# Design review: a minibinder for a mycobacterial serine/threonine-protein kinase

The binder covered a mostly helical surface of a serine/threonine-protein kinase from Mycobacteriaceae, together with neighbouring loops and a little strand. The starting design was a helical minibinder of 63 residues that faced the kinase with its second and third helices and the loop between them.

Target sequence: MTAPEGQPPPPTHIAGYRVERVLAVTAMATVYLVHSPTLPRREVLKVLQPEHANGDHVRAQFLHEADITAGLEHPNIVRVFSRGETDTGQLWIAMEYVEGTNAETALHDGQMTPEQAVHIITEVARALDYAHSHGVVHQDIKPSNFLIAAQKLPGGLDRVVLTDFGAALSPHSVDRLSGWLSRGGHSSLILPM

Starting binder sequence: MSERAKREIQELLERSSLSPERKAEIAATADESLRLGRDPLDGPYGEVLEEFLVAAFARAIAR

Computed backbone of the complex, before any changes:
């Protein structure tokens, strides 16, 4: 067994998932590539940063992302498999691993054609139409959230997956979230039409 | 795509050294993207999505 080349290993396990590597680190969460404890597949595990483990509003918002995304089933929307809490109180979300790149990176680093760009936007629009028809507004649409799978679909088209519903709103969650934000801070929630 | 973005792309195509065939292909692709601007491109996401499209077209034309 060999350690990953050139890097100290990340934590070996989180919530029973075996960690392969870190995919991203943000102020709110660390995103890991992991192996499922029960199925022979790789998944993405998004783990709330420990400094946020005791924040009621932040925890509620994090779980909201999991629940809203899990309620959507569409080929262009990332699948959420599970959520939970570690022994140390860190919340986590397990979701589909889309091996590949994202539209922001592909735009800046690659040789993206106009045809590819139109296809990406078409698939994102389909995801957005679906989410909206289910009462969900994403609210953080940007090219880094458009995942592009390395493996093409039949016919040679890119598989495009919208991710990161952390800012998303729905009619039921807007009422509860708005109440929390209003009591604890400034809030101005507007659903786009 | 907005008419402003379409004009910008047309100007870039005119100044480019791309073959006439490739210019025609890119122009046709730009026309296709105008149909996509109906529902999601007309809403609060439309500016971000159009900005991405224009950037991708501009970079492809500049090559």
């Amino acid at each position: 067994m060999t350690a990953p080349e050139g890097q100290p290993p990340p934590p070996t396990h989180i919530a029973g998932y075996r960690v392969e590597r870190v995919l991203a680190v943000t102020a709110m969460a660390t995103v890991y590539l992991v192996h499922s404890p029960t199925l022979p597949r790789r998944e993405v595990l998004k783990v709330l940063q420990p400094e946020h483990a005791n924040g009621d509003h932040v925890r509620a918002q994090f779980l909201h992302e999991a629940d809203i995304t899990a309620g959507l089933e569409h080929p262009n929307i990332v699948r959420v498999f599970s959520r939970g809490e570690t022994d140390t109180g860190q919340l986590w979300i397990a979701m589909e691993y889309v091996e590949g790149t994202n539209a922001e990176t592909a735009l800046h680093d690659g040789q993206m054609t106009p045809e590819q760009a139109v296809h990406i936007i078409t698939e994102v629009a389909r995801a957005l139409d679906y989410a909206h028809s289910h009462g969900v507004v994403h609210q953080d649409i940007k090219p880094s959230n458009f995942l592009i799978a390395a493996q093409k679909l039949p016919g040679g088209l890119d598989r495009v997956v919208l991710t990161d519903f952390g800012a998303a709103l729905s009619p039921h969650s807007v009422d509860r979230l708005s109440g929390w934000l209003s009591r604890g801070g400034h809030s101005s929630l507007i659903l786009p039409m | 795509m907005s008419e402003r973005a379409k004009r910008e792309i047309q100007e870039l195509l005119e100044r480019s050294s791309l073959s006439p065939e490739r210019k025609a292909e890119i122009a046709a692709t730009a026309d296709e993207s105008l149909r996509l601007g109906r529902d999601p491109l007309d809403g609060p996401y439309g500016e971000v999505l159009e900005e991405f499209l224009v950037a991708a077209f501009a970079r492809a034309i500049a090559r």

All structures and all effects on binding were computed rather than measured. Each variant was made from the working design, the best one up to that point, and compared with it. Residues numbered above 100 belong to the target, and all others named here belong to the binder.

## 1. F57Y

F57Y, in helix 3, was predicted to be deleterious. The phenylalanine had rested against target P114 and V118, whereas tyrosine kept only P114. In helix 2, I26 and T29 also lost P114, and T29 lost its hydrogen bond to target E115. The added hydroxyl may have fitted poorly in this nonpolar spot and disturbed the neighbouring helix. The starting design was retained.

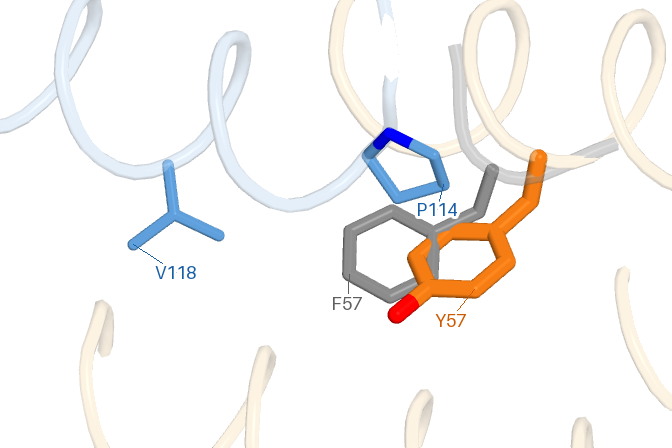
F57Y beside target P114 and V118, with the old side chain in gray, the new one in orange and target residues in blue. Throughout, dashed lines are the polar contacts of just the one model drawn; the text counts only contacts that most of the models share.

## 2. L36Q and F52L

With L36Q and F52L together, predicted binding was greatly reduced, and the binder could not be placed reliably. L36 in helix 2 had leaned on target T122. F52 in helix 3 had filled a hydrophobic pocket formed by target A103, L107, M112, A117, I120, I121 and P143. Leucine probably left part of that pocket empty, although the polar glutamine could also have contributed. Neither substitution was kept.

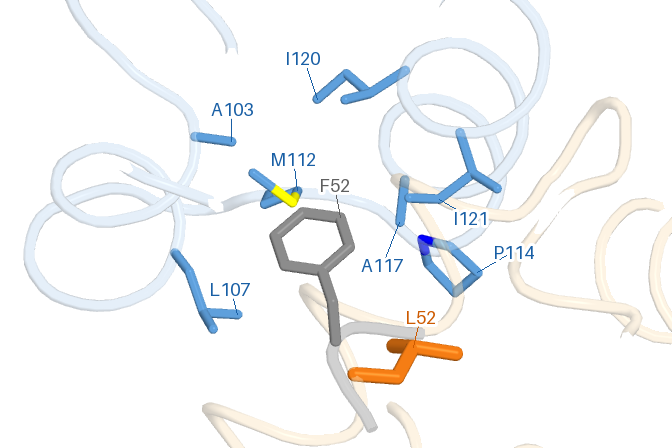
F52L, laid onto the earlier design's pose, among target residues including L107, M112, I120 and I121.

## 3. R22K and R63E

Predicted affinity was lower for the pair R22K and R63E, which was discarded. R22 in helix 2 had formed a salt bridge with target E115, and the terminal R63 had hydrogen-bonded to and lain against Q111. Neither replacement held a lasting contact, and binder T29 lost V118. Lysine has less reach than arginine and glutamate reverses its charge, so either could have been responsible.

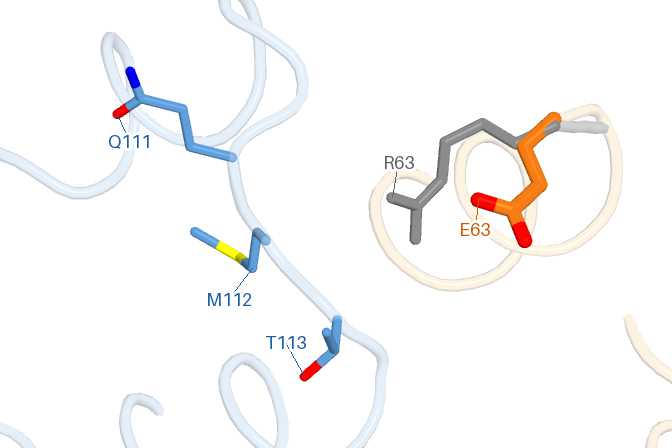
R63E near target Q111, M112 and T113.

## 4. Q10A and F52L

Combining Q10A with F52L was expected to reduce affinity sharply, and no dependable binding mode emerged. Q10, in helix 1, had made no persistent contact with the kinase, so suspicion fell mainly on the loss of the aromatic ring between target L107, I120 and I121. F52L had now fared badly with different partners, though it was never tested alone. The working design stood.

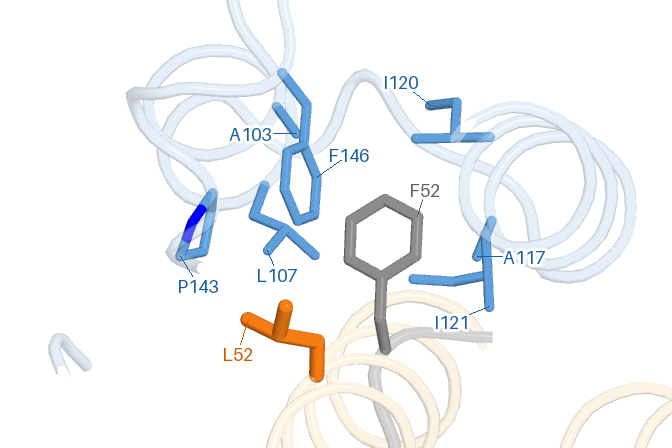
F52L with target residues including A103, L107, I121 and F146.

## 5. E25H and F52Y

The variant carrying E25H and F52Y was predicted to be strongly deleterious, with its position on the target uncertain. E25 in helix 2 had only grazed target E115. Tyrosine preserved the ring at position 52 but added a hydroxyl that the nonpolar pocket may have been unable to accommodate. Together with the leucine variants, this suggested a need for phenylalanine's particular size and shape. Both substitutions were dropped.

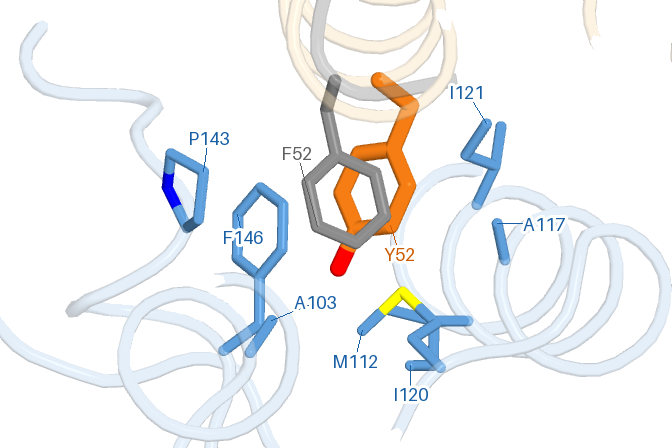
F52Y with target residues including M112, I120, P143 and F146.

## 6. L36D and Y45V

L36D with Y45V gave far lower predicted affinity and no trustworthy model of the complex. Y45, in the loop before helix 3, had covered target L128 and I141 and hydrogen-bonded to the H138 backbone. Valine has neither that reach nor a hydroxyl, while aspartate put a charge where L36 had met target T122. Either change was a plausible cause, and neither was carried forward.

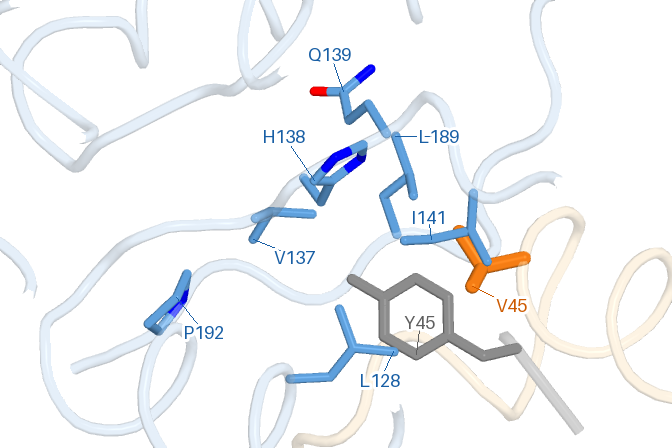
Y45V near target residues including L128, H138 and I141.

## 7. Q10E and A60L

Predicted binding was improved by Q10E and A60L, and this variant became the working design. Position 10 still had no lasting contact with the kinase. Near the end of helix 3, L60 met target P114 as alanine had, but offered a larger nonpolar surface.

The binder also shifted. Its P40 and L41 gained contact with target I121, while I26 lost P114, and both the R22 salt bridge and the T29 hydrogen bond to E115 disappeared. Those polar links thus appeared dispensable in the new arrangement. Leucine was the likelier source of the gain, but the substitutions were not separated.

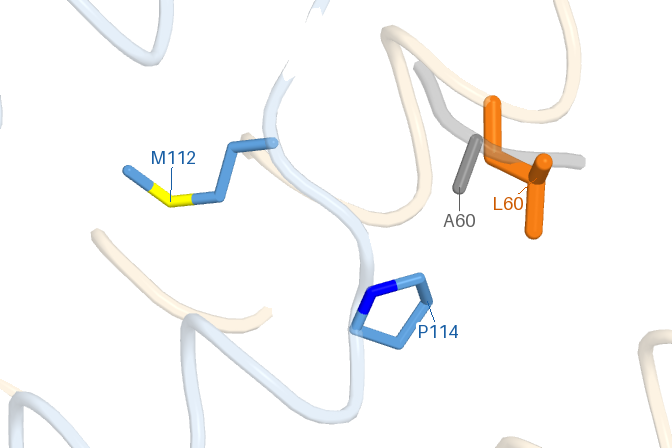
A60L beside target M112 and P114.

## 8. T29R and L49F

T29R and L49F were together expected to reduce affinity severely, leaving the binder's placement unresolved. T29 in helix 2 had touched target P114, and L49 in helix 3 had sat against I121 and F146. Both replacements were bulkier, and arginine also brought charge to a nonpolar contact. This variant could not distinguish their effects and was set aside.

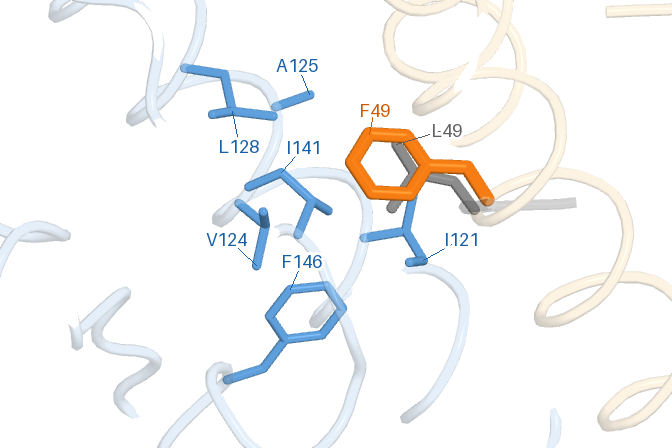
L49F among target residues including I121, V124, I141 and F146.

## 9. L49F

On its own, L49F was predicted to be strongly deleterious, again without a reliable bound model. It was therefore sufficient to account for the preceding result, leaving the effect of T29R unknown. The space against target I121 and F146 apparently suited a branched leucine better than a broad, rigid ring, although both are hydrophobic. L49 was retained.

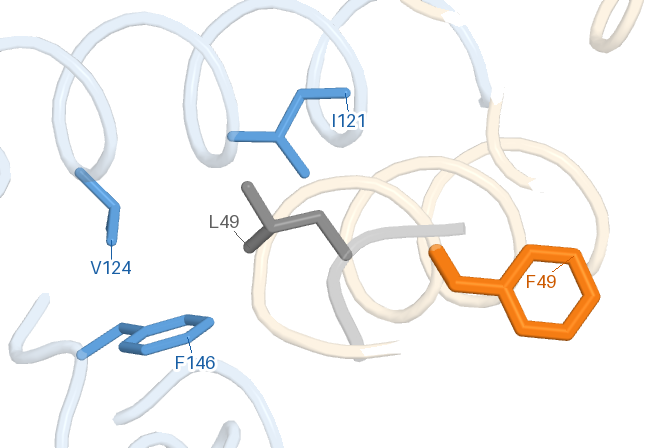
L49F, laid onto the earlier design's pose, beside target I121, V124 and F146.

## 10. L36R and F57Y

Predicted affinity was much lower with L36R and F57Y, and the model of the complex was unreliable. In the working design, L36 only brushed target V118, while F57 lay against P114. Tyrosine had already been unfavorable in the starting design, and a charged arginine beside V118 may have compounded the problem. The pair was rejected.

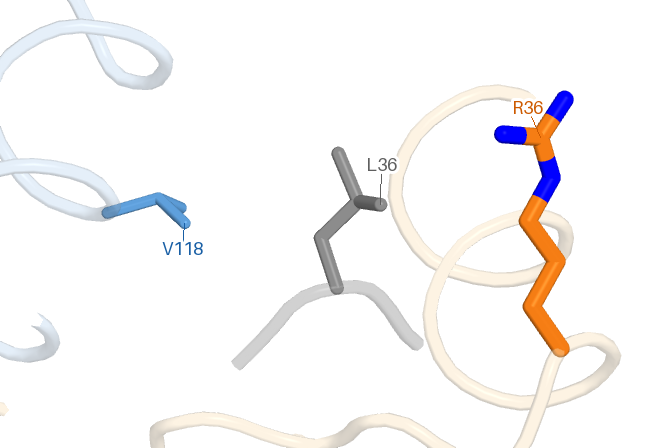
L36R, laid onto the earlier design's pose, near target V118.

## 11. E10D and A56G

For E10D with A56G, predicted binding was greatly reduced and no convincing placement was found. E10 had no stable contact with the kinase, and A56 only lightly touched target L107 and A117, so lost contacts explained little. Both replacements favor helices less than the residues they displaced, and glycine may have loosened helix 3 in the middle of its binding face. Neither was adopted.

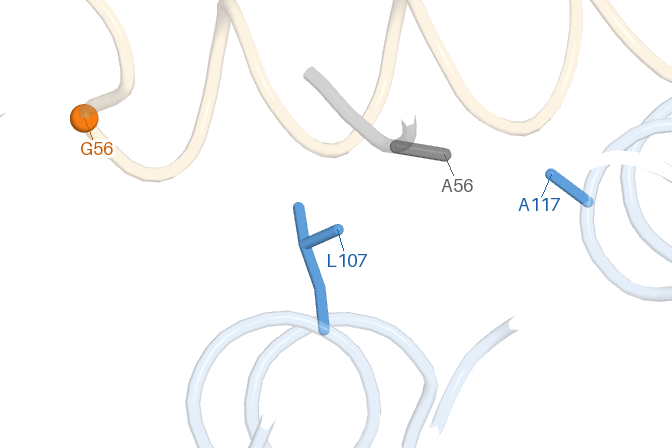
A56G, laid onto the earlier design's pose, near target L107 and A117.

## 12. L49M and L53R

The helix 3 substitutions L49M and L53R were predicted to be highly deleterious together, and the bound arrangement was uncertain. L49 had met target I121 and F146, while L53 hovered at the edge of contact with P114, A117, V118 and I121. Arginine would have placed a charge over that nonpolar patch, and methionine may not have reproduced leucine's branched shape. The working design was unchanged.

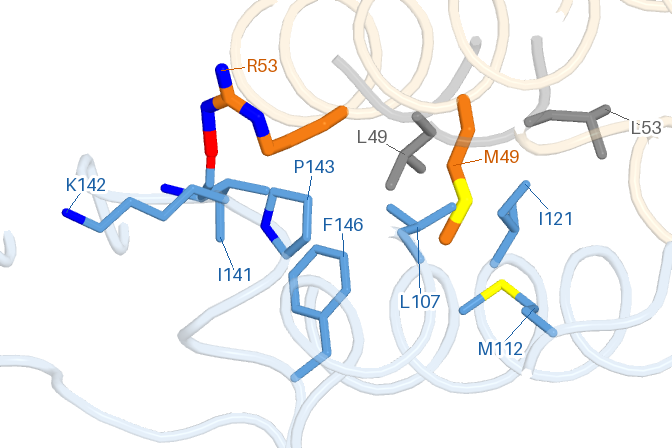
L49M and L53R with target residues including L107, I121, P143 and F146.

## 13. A55V and F57L

A55V plus F57L was expected to reduce affinity greatly, and the binder had no well-defined position. A55 had sat against target L107 and F57 against P114. Valine adds bulk close to the backbone and is less suited to a helix, while leucine lacks the flat face that an aromatic ring can present to proline. Either might have mattered, and both were discarded.

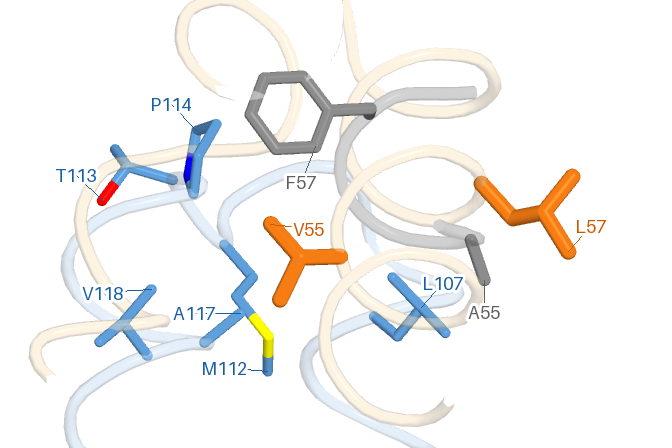
A55V and F57L, laid onto the earlier design's pose, near target residues including L107, P114 and V118.

## 14. G37L

G37L, in helix 2, was predicted to be beneficial and joined the working design. Glycine had scarcely reached target V118 and I121, whereas leucine made close contact with both. Elsewhere, binder T29 lost P114, L41 lost I121 and R59 lost its side-on contact with L107. Filling the gap over a hydrophobic patch, perhaps helped by a steadier helix, apparently outweighed those losses.

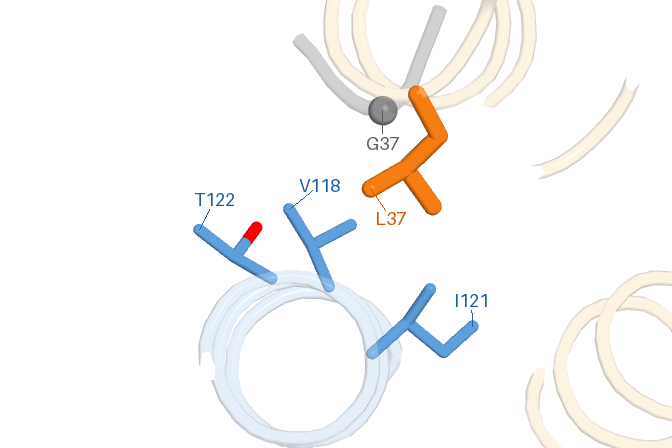
G37L beside target V118, I121 and T122.

## 15. Y45I and A56H

With Y45I and A56H, predicted affinity was far lower and the complex could not be modelled with confidence. Y45 had spanned target L128 and I141, which the shorter isoleucine might not have managed. A56 had sat just within reach of target L107, T113, P114 and A117, where a polar histidine ring may have been too large. Neither substitution was kept.

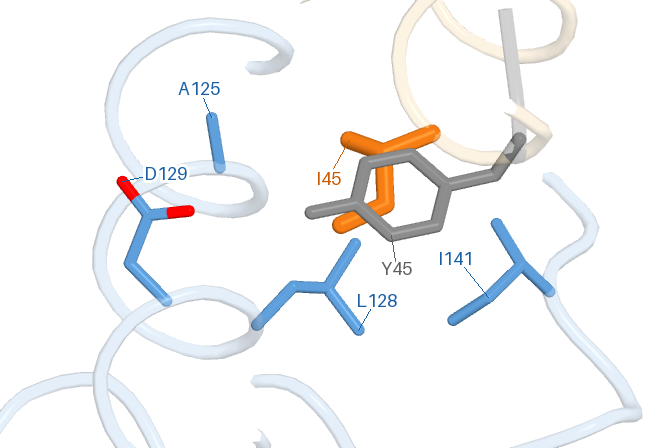
Y45I, laid onto the earlier design's pose, near target A125, L128, D129 and I141.

## 16. Y45F and F57M

Predicted binding was sharply reduced by Y45F with F57M, again with no secure placement. Phenylalanine kept the ring that had met target L128 and I141 but lacked the hydroxyl. The starting hydrogen bond to H138 was no longer evident in the working design, so its loss was a doubtful explanation. Methionine removed the ring facing target P114, which may have mattered more. Y45 and F57 both stayed.

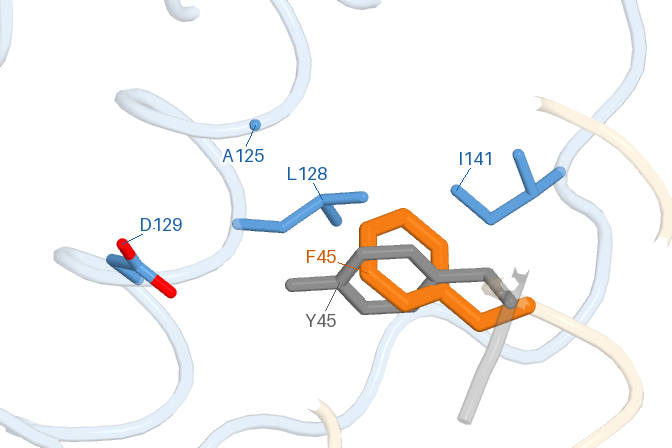
Y45F near target A125, L128, D129 and I141.

## 17. V48L

V48L was expected to reduce affinity and was not adopted. At this position early in helix 3, both valine and leucine contacted target I141, so the contacts did not explain the decline. The longer side chain may simply have fitted less well against the target loop.

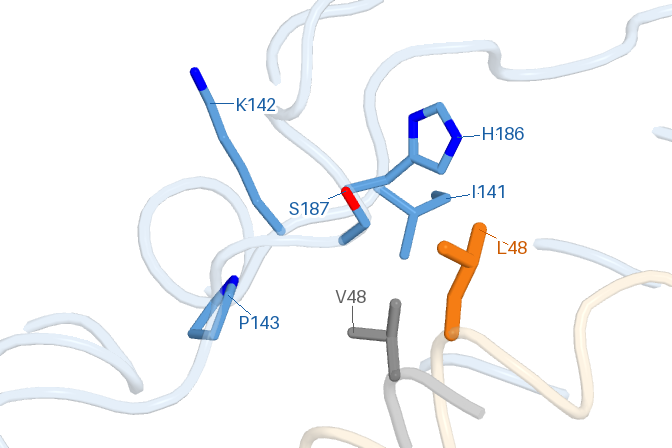
V48L near target residues including I141, K142 and P143.

## 18. F57N

Predicted affinity was far lower with F57N, which was rejected. Asparagine still touched target P114, but binder R59 lost its hydrogen bond to the H108 backbone. A small polar amide probably could not replace the broad nonpolar face of phenylalanine, and helix 3 may have settled differently. Touching the proline was evidently not sufficient.

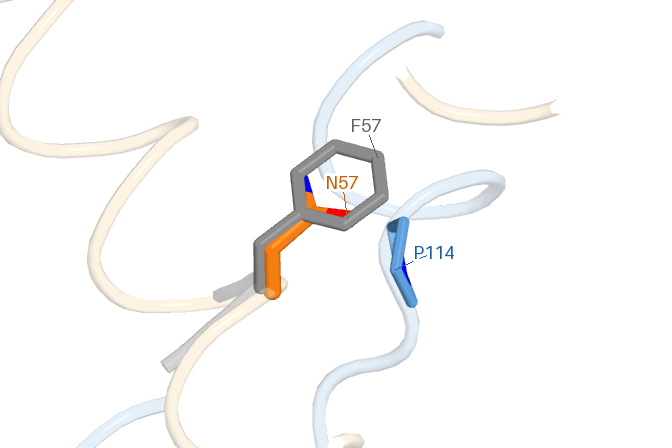
F57N beside target P114.

## The resulting design

The best design was variant 14, carrying Q10E, G37L and A60L. Its predicted binding was greatly improved over the starting design, and its interface was modelled with confidence.

Final binder sequence: MSERAKREIEELLERSSLSPERKAEIAATADESLRLLRDPLDGPYGEVLEEFLVAAFARLIAR

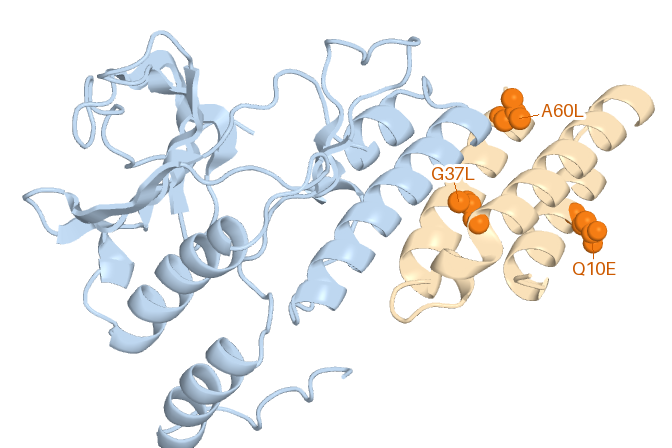
The whole final complex, with the target in pale blue, the binder in pale orange and the side chains that differ from the start as orange spheres.

## What this target wants from a binder

The predictions favored a closely fitted hydrophobic face built around helix 3. Binder F52 occupied the central pocket lined by target L107, M112, I120, I121 and their neighbours, with L49 against I121 and F146. At one end, Y45 and V48 covered the region around target I141. At the other, F57 and L60 met P114, and R59 hydrogen-bonded to the H108 backbone. Helix 2 contributed L37 over target V118 and I121, and P40 over I121 and A125.

Larger aliphatic side chains were favored where there seemed to be room: leucine at 37 and, less certainly, at 60. Extra bulk was disfavored at 48 and 49, and position 57 preferred phenylalanine to tyrosine or asparagine. The predictions also supported keeping F52, Y45 and alanines at 55 and 56, and avoiding charge at 36 and 53, although that evidence came only from paired substitutions. Polar links to target E115 appeared expendable once the nonpolar fit had improved.